Client: The target is an HTH dtxR-type domain-containing protein: MADAQKPLTPSAIKYLLTLLELCQKDAGARCMDIAEQLRVTKPSVHSMIENLCAAGLAEKKKYGTVFLTPEGRMQAERYAVCCSLLRGRMQQTLGLNEEDARSAACAVLAQLPDAVPQMMERLSRGY

The starting design is a 90-residue minibinder: SAAATRAAIRLARRLVRLLTEQTAEYRAQRRRDGVATPQTRRDADNLIFISDFVIGYAKAQIKQVPPKSARILKRLLRQLQRLRAQVLAA

Predicted starting complex, target first:
């Protein structure tokens, strides 16, 4: 089934990347930890997590911890690679600090429907 | 959102400045030495790479912002596309 018909929002991408980081450090992520790292309210986290679960990218487990599904991890890893490459180029080329460059890179990739494929193609050519 | 609009304008303005500076440096090297250095070419390539994404982002934001902000972004976008073309033609 073609479940890639709906592009991810900038906010959804930020959540996926946050989950990828937190789950690598812990067995799962609590909504409180996500809220603290993204500096958003717990209701906002709960709403986005439900959206990600509905999209098959995340799941809630025992005691309210959140995990990435295999599809969610794959998507988060793709964006993490592309975001890291673009962030580095933005820091060096545009003179942005790391925080601003990360935010700009993620926003750019989220807003462009072809950004991930274009970035992956350039990576395959050694850029 | 207002934050996204400000970010798009800020990125576009910074890129306009950098492309302008790069074009000037390229032309100065050509006048002085007859050819641009490999480092200047690499810097230009990096700017072109980034400009593709910033131009796309600005186009997406134009559809979602107030008319005043859209006018600013359209002007910046025209400048970016012209400057990008100048770098590629060099």

Where do they meet?

Consultant: At a largely helical, hydrophobic site. Residues we name from 86 upward are the target's, and lower numbers are the binder's. On binder helix 1, L11 rests against A104, while R14 and L18 meet L94. On helix 2, I50 lies across R89, M90, T93 and L94, and Y57 covers A107, V108 and Q111. Every structure and binding outcome we discuss is computed, not measured.

Client: The first candidate combines L47->N and F49->H. L47 touches target T93, and F49 touches R89, M119 and R122. What happens?

Consultant: It is predicted to bind more weakly, so the starting sequence remains the working design. No reliable pose emerges. Making two hydrophobic side chains polar may be the cause, but their effects cannot be separated.

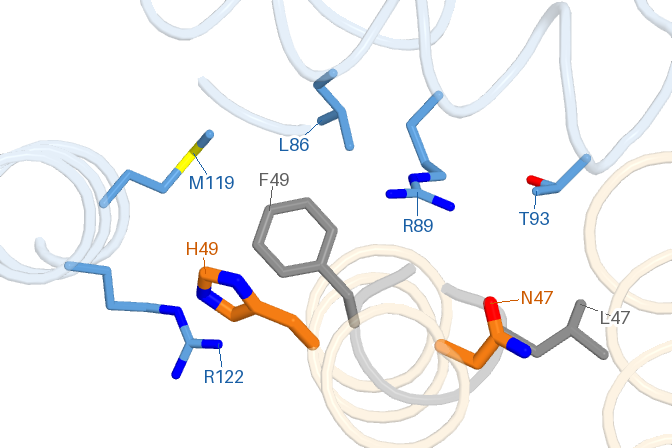
F49->H and L47->N, with old side chains gray, new ones orange, and target L86, R89, T93, M119 and R122 blue. In every panel, a dashed line is a polar contact in that particular model; a bond that most other predictions lack is treated as absent in the text.

Client: What about A12->V? A12 has no steady contact with the target.

Consultant: This replacement is expected to enhance affinity and joins the working design. V12 makes no steady contact either, and binder F53 loses touch with V108, so the contacts do not explain the gain.

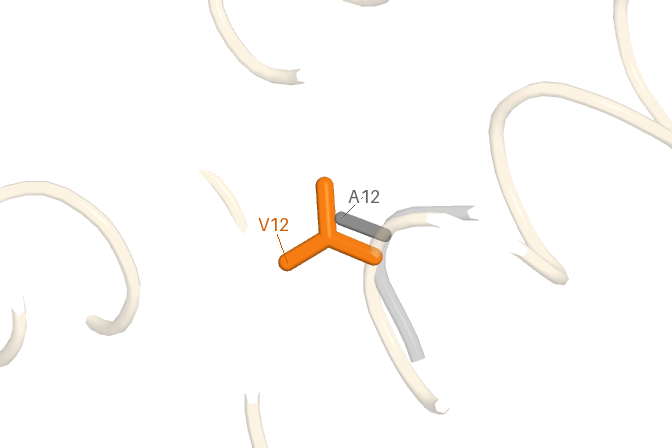
A12->V, with no target residue near enough to draw.

Client: And F49->H with A60->R? F49 now meets R89 and R122, while A60 grazes Q111.

Consultant: Predicted affinity is about unchanged, and neither is kept. H49 has no steady contact, and the salt bridge from binder D52 to R122 disappears. R60 lies against Q111 and hydrogen-bonds to its backbone, while F53 gains L86. Gains and losses may cancel.

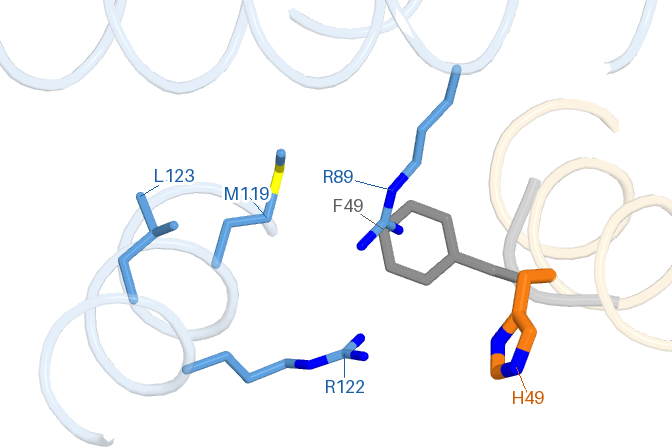
F49->H beside target R89, M119, R122 and L123.

Client: How about D33->N and G56->A? D33 has no steady target partner, and G56 only brushes L112.

Consultant: The candidate is predicted to bind about as tightly, so the working design stands. N33 remains unengaged. The new methyl group of A56 reaches L112, but F53 loses A115, perhaps an even trade.

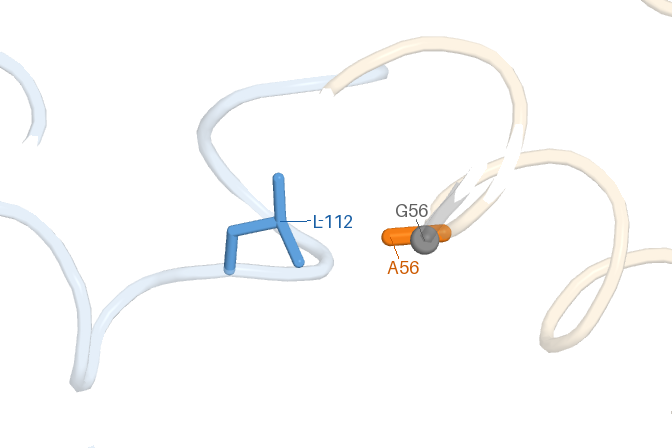
G56->A next to target L112.

Client: Next come L19->I and F53->T. L19 makes no steady contact, and F53 leans on A115 and M119.

Consultant: This pair is predicted to bind more tightly, and both are carried forward. I19 reaches L94, and T53 meets L86. Binder R14 leaves L94 and L96 for a salt bridge with D100, while L18 picks up L96. Removing a bulky ring may let the helices settle differently, with isoleucine adding hydrophobic contact, but neither replacement earns the credit alone.

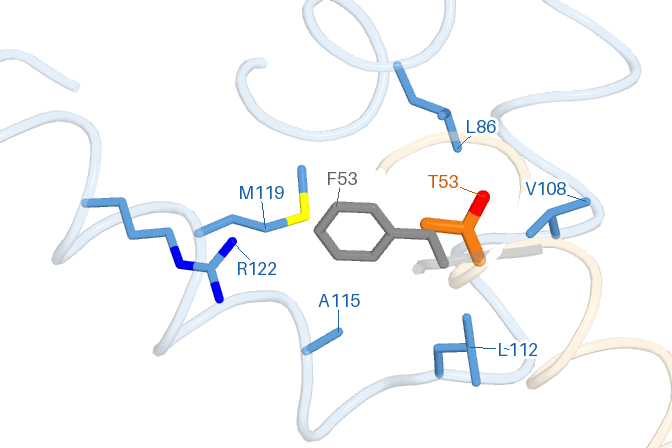
F53->T among target L86, V108, L112, A115, M119 and R122.

Client: What of L18->V and D45->E? L18 contacts L94 and L96, and D45 hydrogen-bonds to Y127.

Consultant: Together they are expected to enhance affinity, and the working design takes both. V18 retains only L94, and E45 gives up the hydrogen bond, just skimming L123. However, F49 gains M120, T53 moves from L86 to M119, and A60 settles against Q111 as Q64 loses its bond there. The benefit may lie in how helix 2 sits, since both replaced positions lose contact.

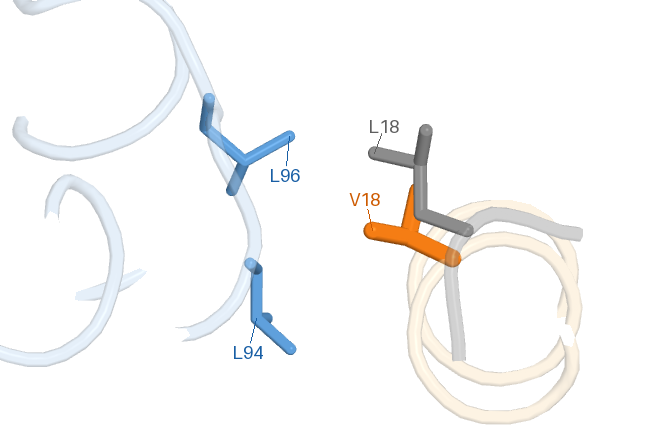
L18->V near target L94 and L96.

Client: Suppose V18->L comes with Q61->L. V18 touches L94, and Q61 hydrogen-bonds to Q111.

Consultant: That candidate is predicted to bind more weakly and is set aside. L18 regains L96, but L61 hardly reaches Q111, which bonds to Q64 instead. F49 loses M120 and Y57 loses A107. Leucine's side chain cannot supply glutamine's hydrogen bond, though the extra bulk at 18 could also be responsible.

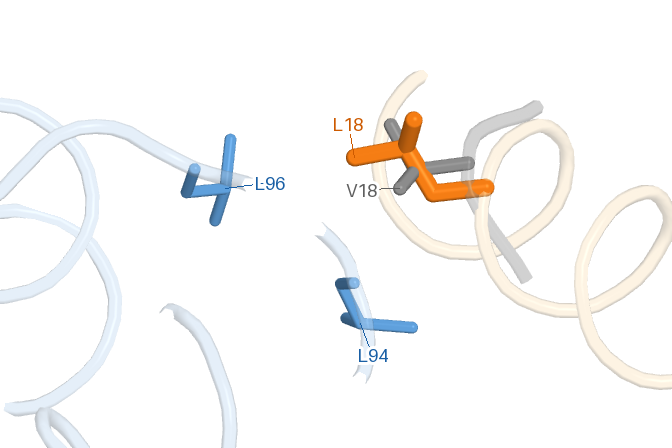
V18->L near target L94 and L96.

Client: What do Y57->F and Q64->N do? Y57 covers A107, V108 and Q111, and Q64 grazes Q111.

Consultant: They are expected to reduce affinity sharply, so neither stays. F57 holds V108 and Q111 but loses A107, and N64 has no steady contact. The F49 contact with M120 and the A60 contact with Q111 also go. Tyrosine's hydroxyl may help seat the ring, although no hydrogen bond to the target is seen for it.

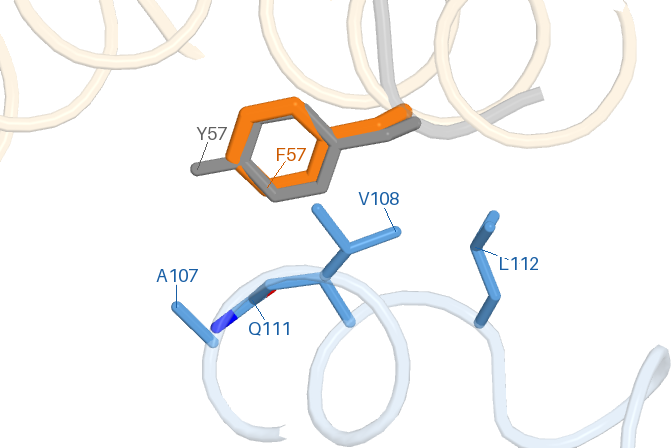
Y57->F against target A107, V108, Q111 and L112.

Client: And Y57->F with D52->L? Y57 has those same partners, and D52 brushes M119.

Consultant: This one is predicted to bind much more weakly and is also dropped. L52 finds no steady partner, F57 again loses A107, and I50 loses T93. The shared replacement makes the missing hydroxyl the leading suspect, though neither candidate isolates it.

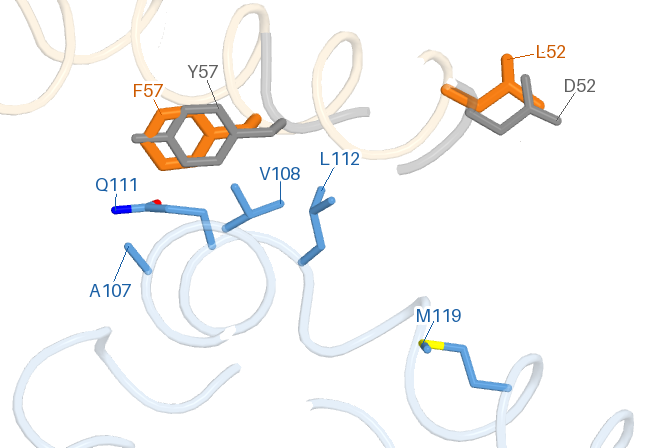
Y57->F and D52->L with target A107, V108, Q111, L112 and M119.

Client: What about N46->Y alone? N46 hydrogen-bonds to R89 and rests against T93.

Consultant: A large reduction in affinity is expected, so N46 stays. The candidate cannot be placed on the target with confidence, leaving its contacts unknown. A compact amide may suit R89 in a way the larger ring cannot reproduce.

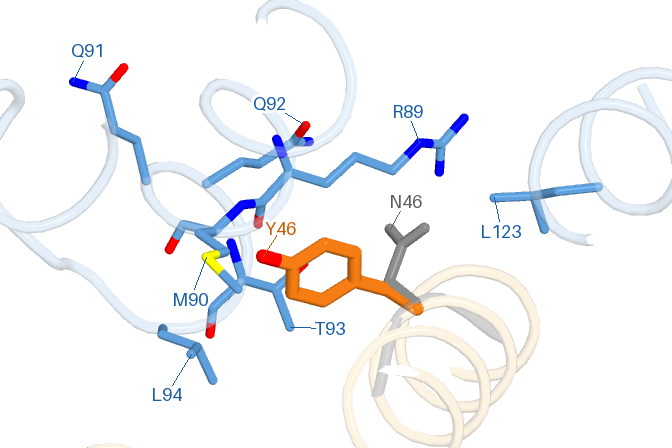
N46->Y laid onto the earlier design's pose, near target residues including R89, Q92, T93 and L123.

Client: Consider F49->Y and A60->S. F49 now sits among L86, R89, M119, M120 and L123, and A60 touches Q111.

Consultant: The pair is predicted to bind more weakly, leaving the working design as it is. S60 hydrogen-bonds to Q111, but Y49 contacts only R89 and R122. I50, T53 and Y57 also lose contact with parts of the site. A hydroxyl probably fits poorly among these leucines and methionines, though the serine may contribute.

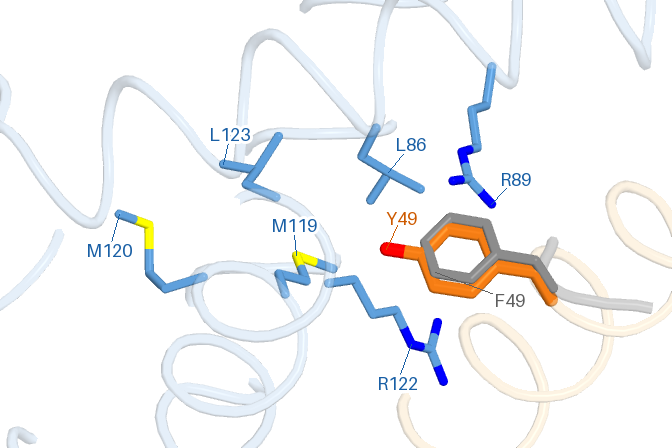
F49->Y among target L86, R89, M119, M120, R122 and L123.

Client: How do R14->S and L47->N fare? R14 now only skims D100, and L47 lies against T93.

Consultant: They are expected to reduce affinity greatly and are not adopted. There is no dependable pose to interpret. Both candidates carrying L47->N lack one, which hints that T93 favors a hydrophobic neighbor here, but each includes another replacement.

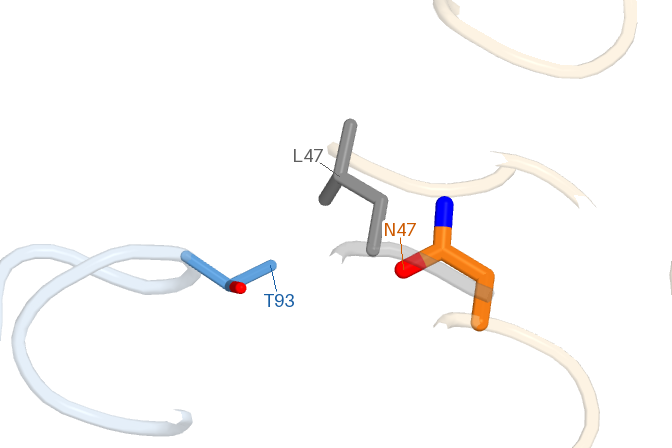
L47->N beside target T93.

Client: And L11->M by itself? L11 rests on A104.

Consultant: It is predicted to bind more weakly, so leucine remains. M11 reaches both A104 and A107, but F49 loses M120, and A60 and Q61 lose their hold on Q111, which bonds to Q64. The longer side chain may gain locally while nudging helix 2 out of position.

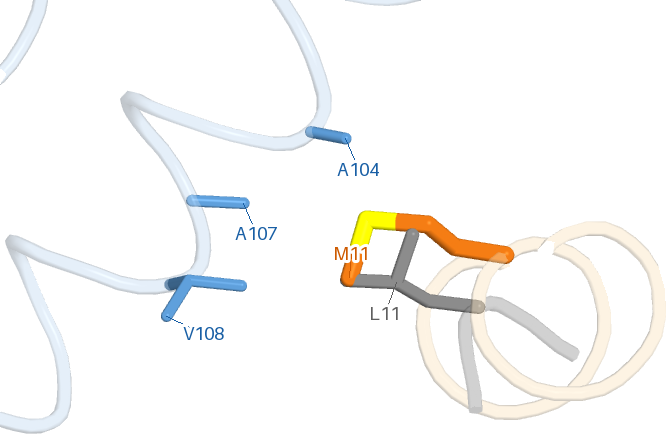
L11->M near target A104, A107 and V108.

Client: What follows from L15->I and D52->Y? L15 touches A104, and D52 grazes M119.

Consultant: The candidate is predicted to bind far more weakly and is discarded. Its placement is too uncertain to assign contacts. Branching near the backbone at 15 or a large ring at 52 could disturb the fit, but that is conjecture.

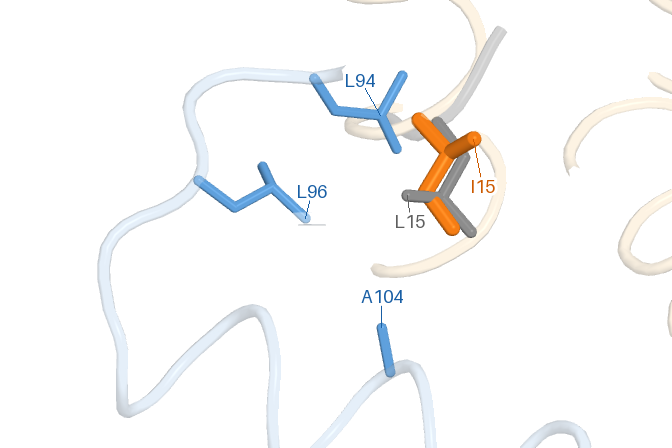
L15->I with target L94, L96 and A104.

Client: Take L47->I with A60->R. L47 contacts T93, and A60 contacts Q111.

Consultant: These are expected to reduce affinity substantially, and neither is retained. R60 bonds to the Q111 backbone, but I47 scarcely reaches T93, F49 loses L86 and M120, and T53 loses M119. Since A60->R appears in an earlier neutral pair, the shape at 47 may matter, although the working design differs between the two.

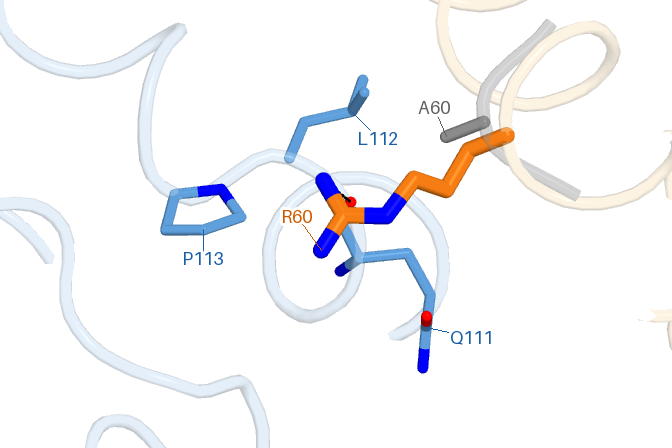
A60->R beside target Q111, L112 and P113.

Client: What about N46->Y with Q61->L? N46 bonds to R89 and touches T93, while Q61 bonds to Q111.

Consultant: This combination is predicted to bind more weakly and is not kept. Y46 spreads over R89, Q92, T93 and Y127, and L61 touches Q111, but both hydrogen bonds vanish. F49 loses L86 and M120, and Y57 loses A107. The added surface apparently fails to repay those losses. The contacts do not explain why the setback is milder than with N46->Y alone.

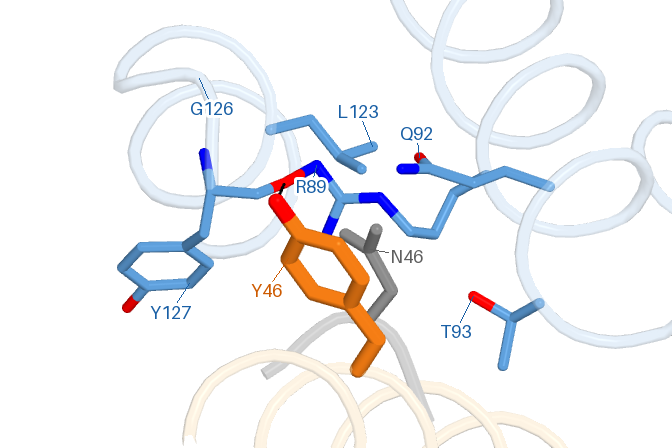
N46->Y among target R89, Q92, T93, L123, G126 and Y127.

Client: Which design comes out best overall?

Consultant: The one carrying A12->V, L18->V, L19->I, D45->E and F53->T. It is predicted to bind far more tightly than the start, with a confidently modelled interface. Its sequence is: SAAATRAAIRLVRRLVRVITEQTAEYRAQRRRDGVATPQTRRDAENLIFISDTVIGYAKAQIKQVPPKSARILKRLLRQLQRLRAQVLAA

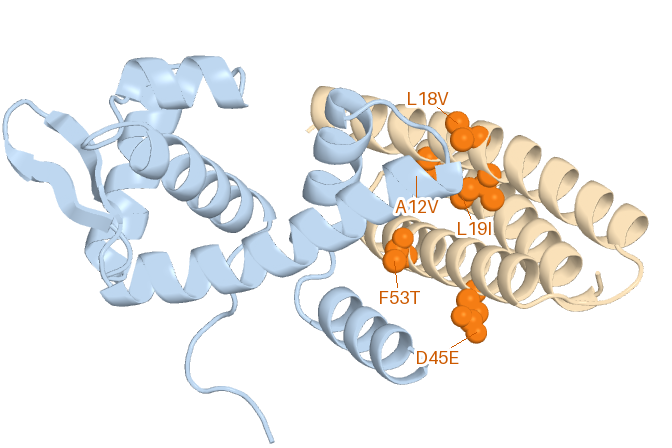
The final complex, with the target pale blue, the binder pale orange, and side chains that differ from the start as orange spheres.

Client: So what does this target want from a binder?

Consultant: The predictions favor a closely fitted hydrophobic face across two helices. On helix 1, that means leucines at 11 and 15 against target A104, with compact aliphatic V18 and I19 joining Q22 around L94. On helix 2, it means leucine at 47 against T93, isoleucine at 50 across R89 to L94, and phenylalanine at 49 among L86, M119, M120 and L123. Tyrosine is favored at 57, over A107, V108 and Q111, with small side chains at 53 and 60. The amides of N46 and Q61 supply hydrogen bonds to R89 and Q111.

The predictions argue most directly against tyrosine at 46 and methionine at 11. Paired replacements also caution against asparagine or isoleucine at 47, a polar ring at 49, leucine at 61, bulky hydrophobic residues at 52, and removing the hydroxyl at 57. Above all, they disfavor gaining a local contact at the cost of pulling F49 and Y57 away from their hydrophobic partners.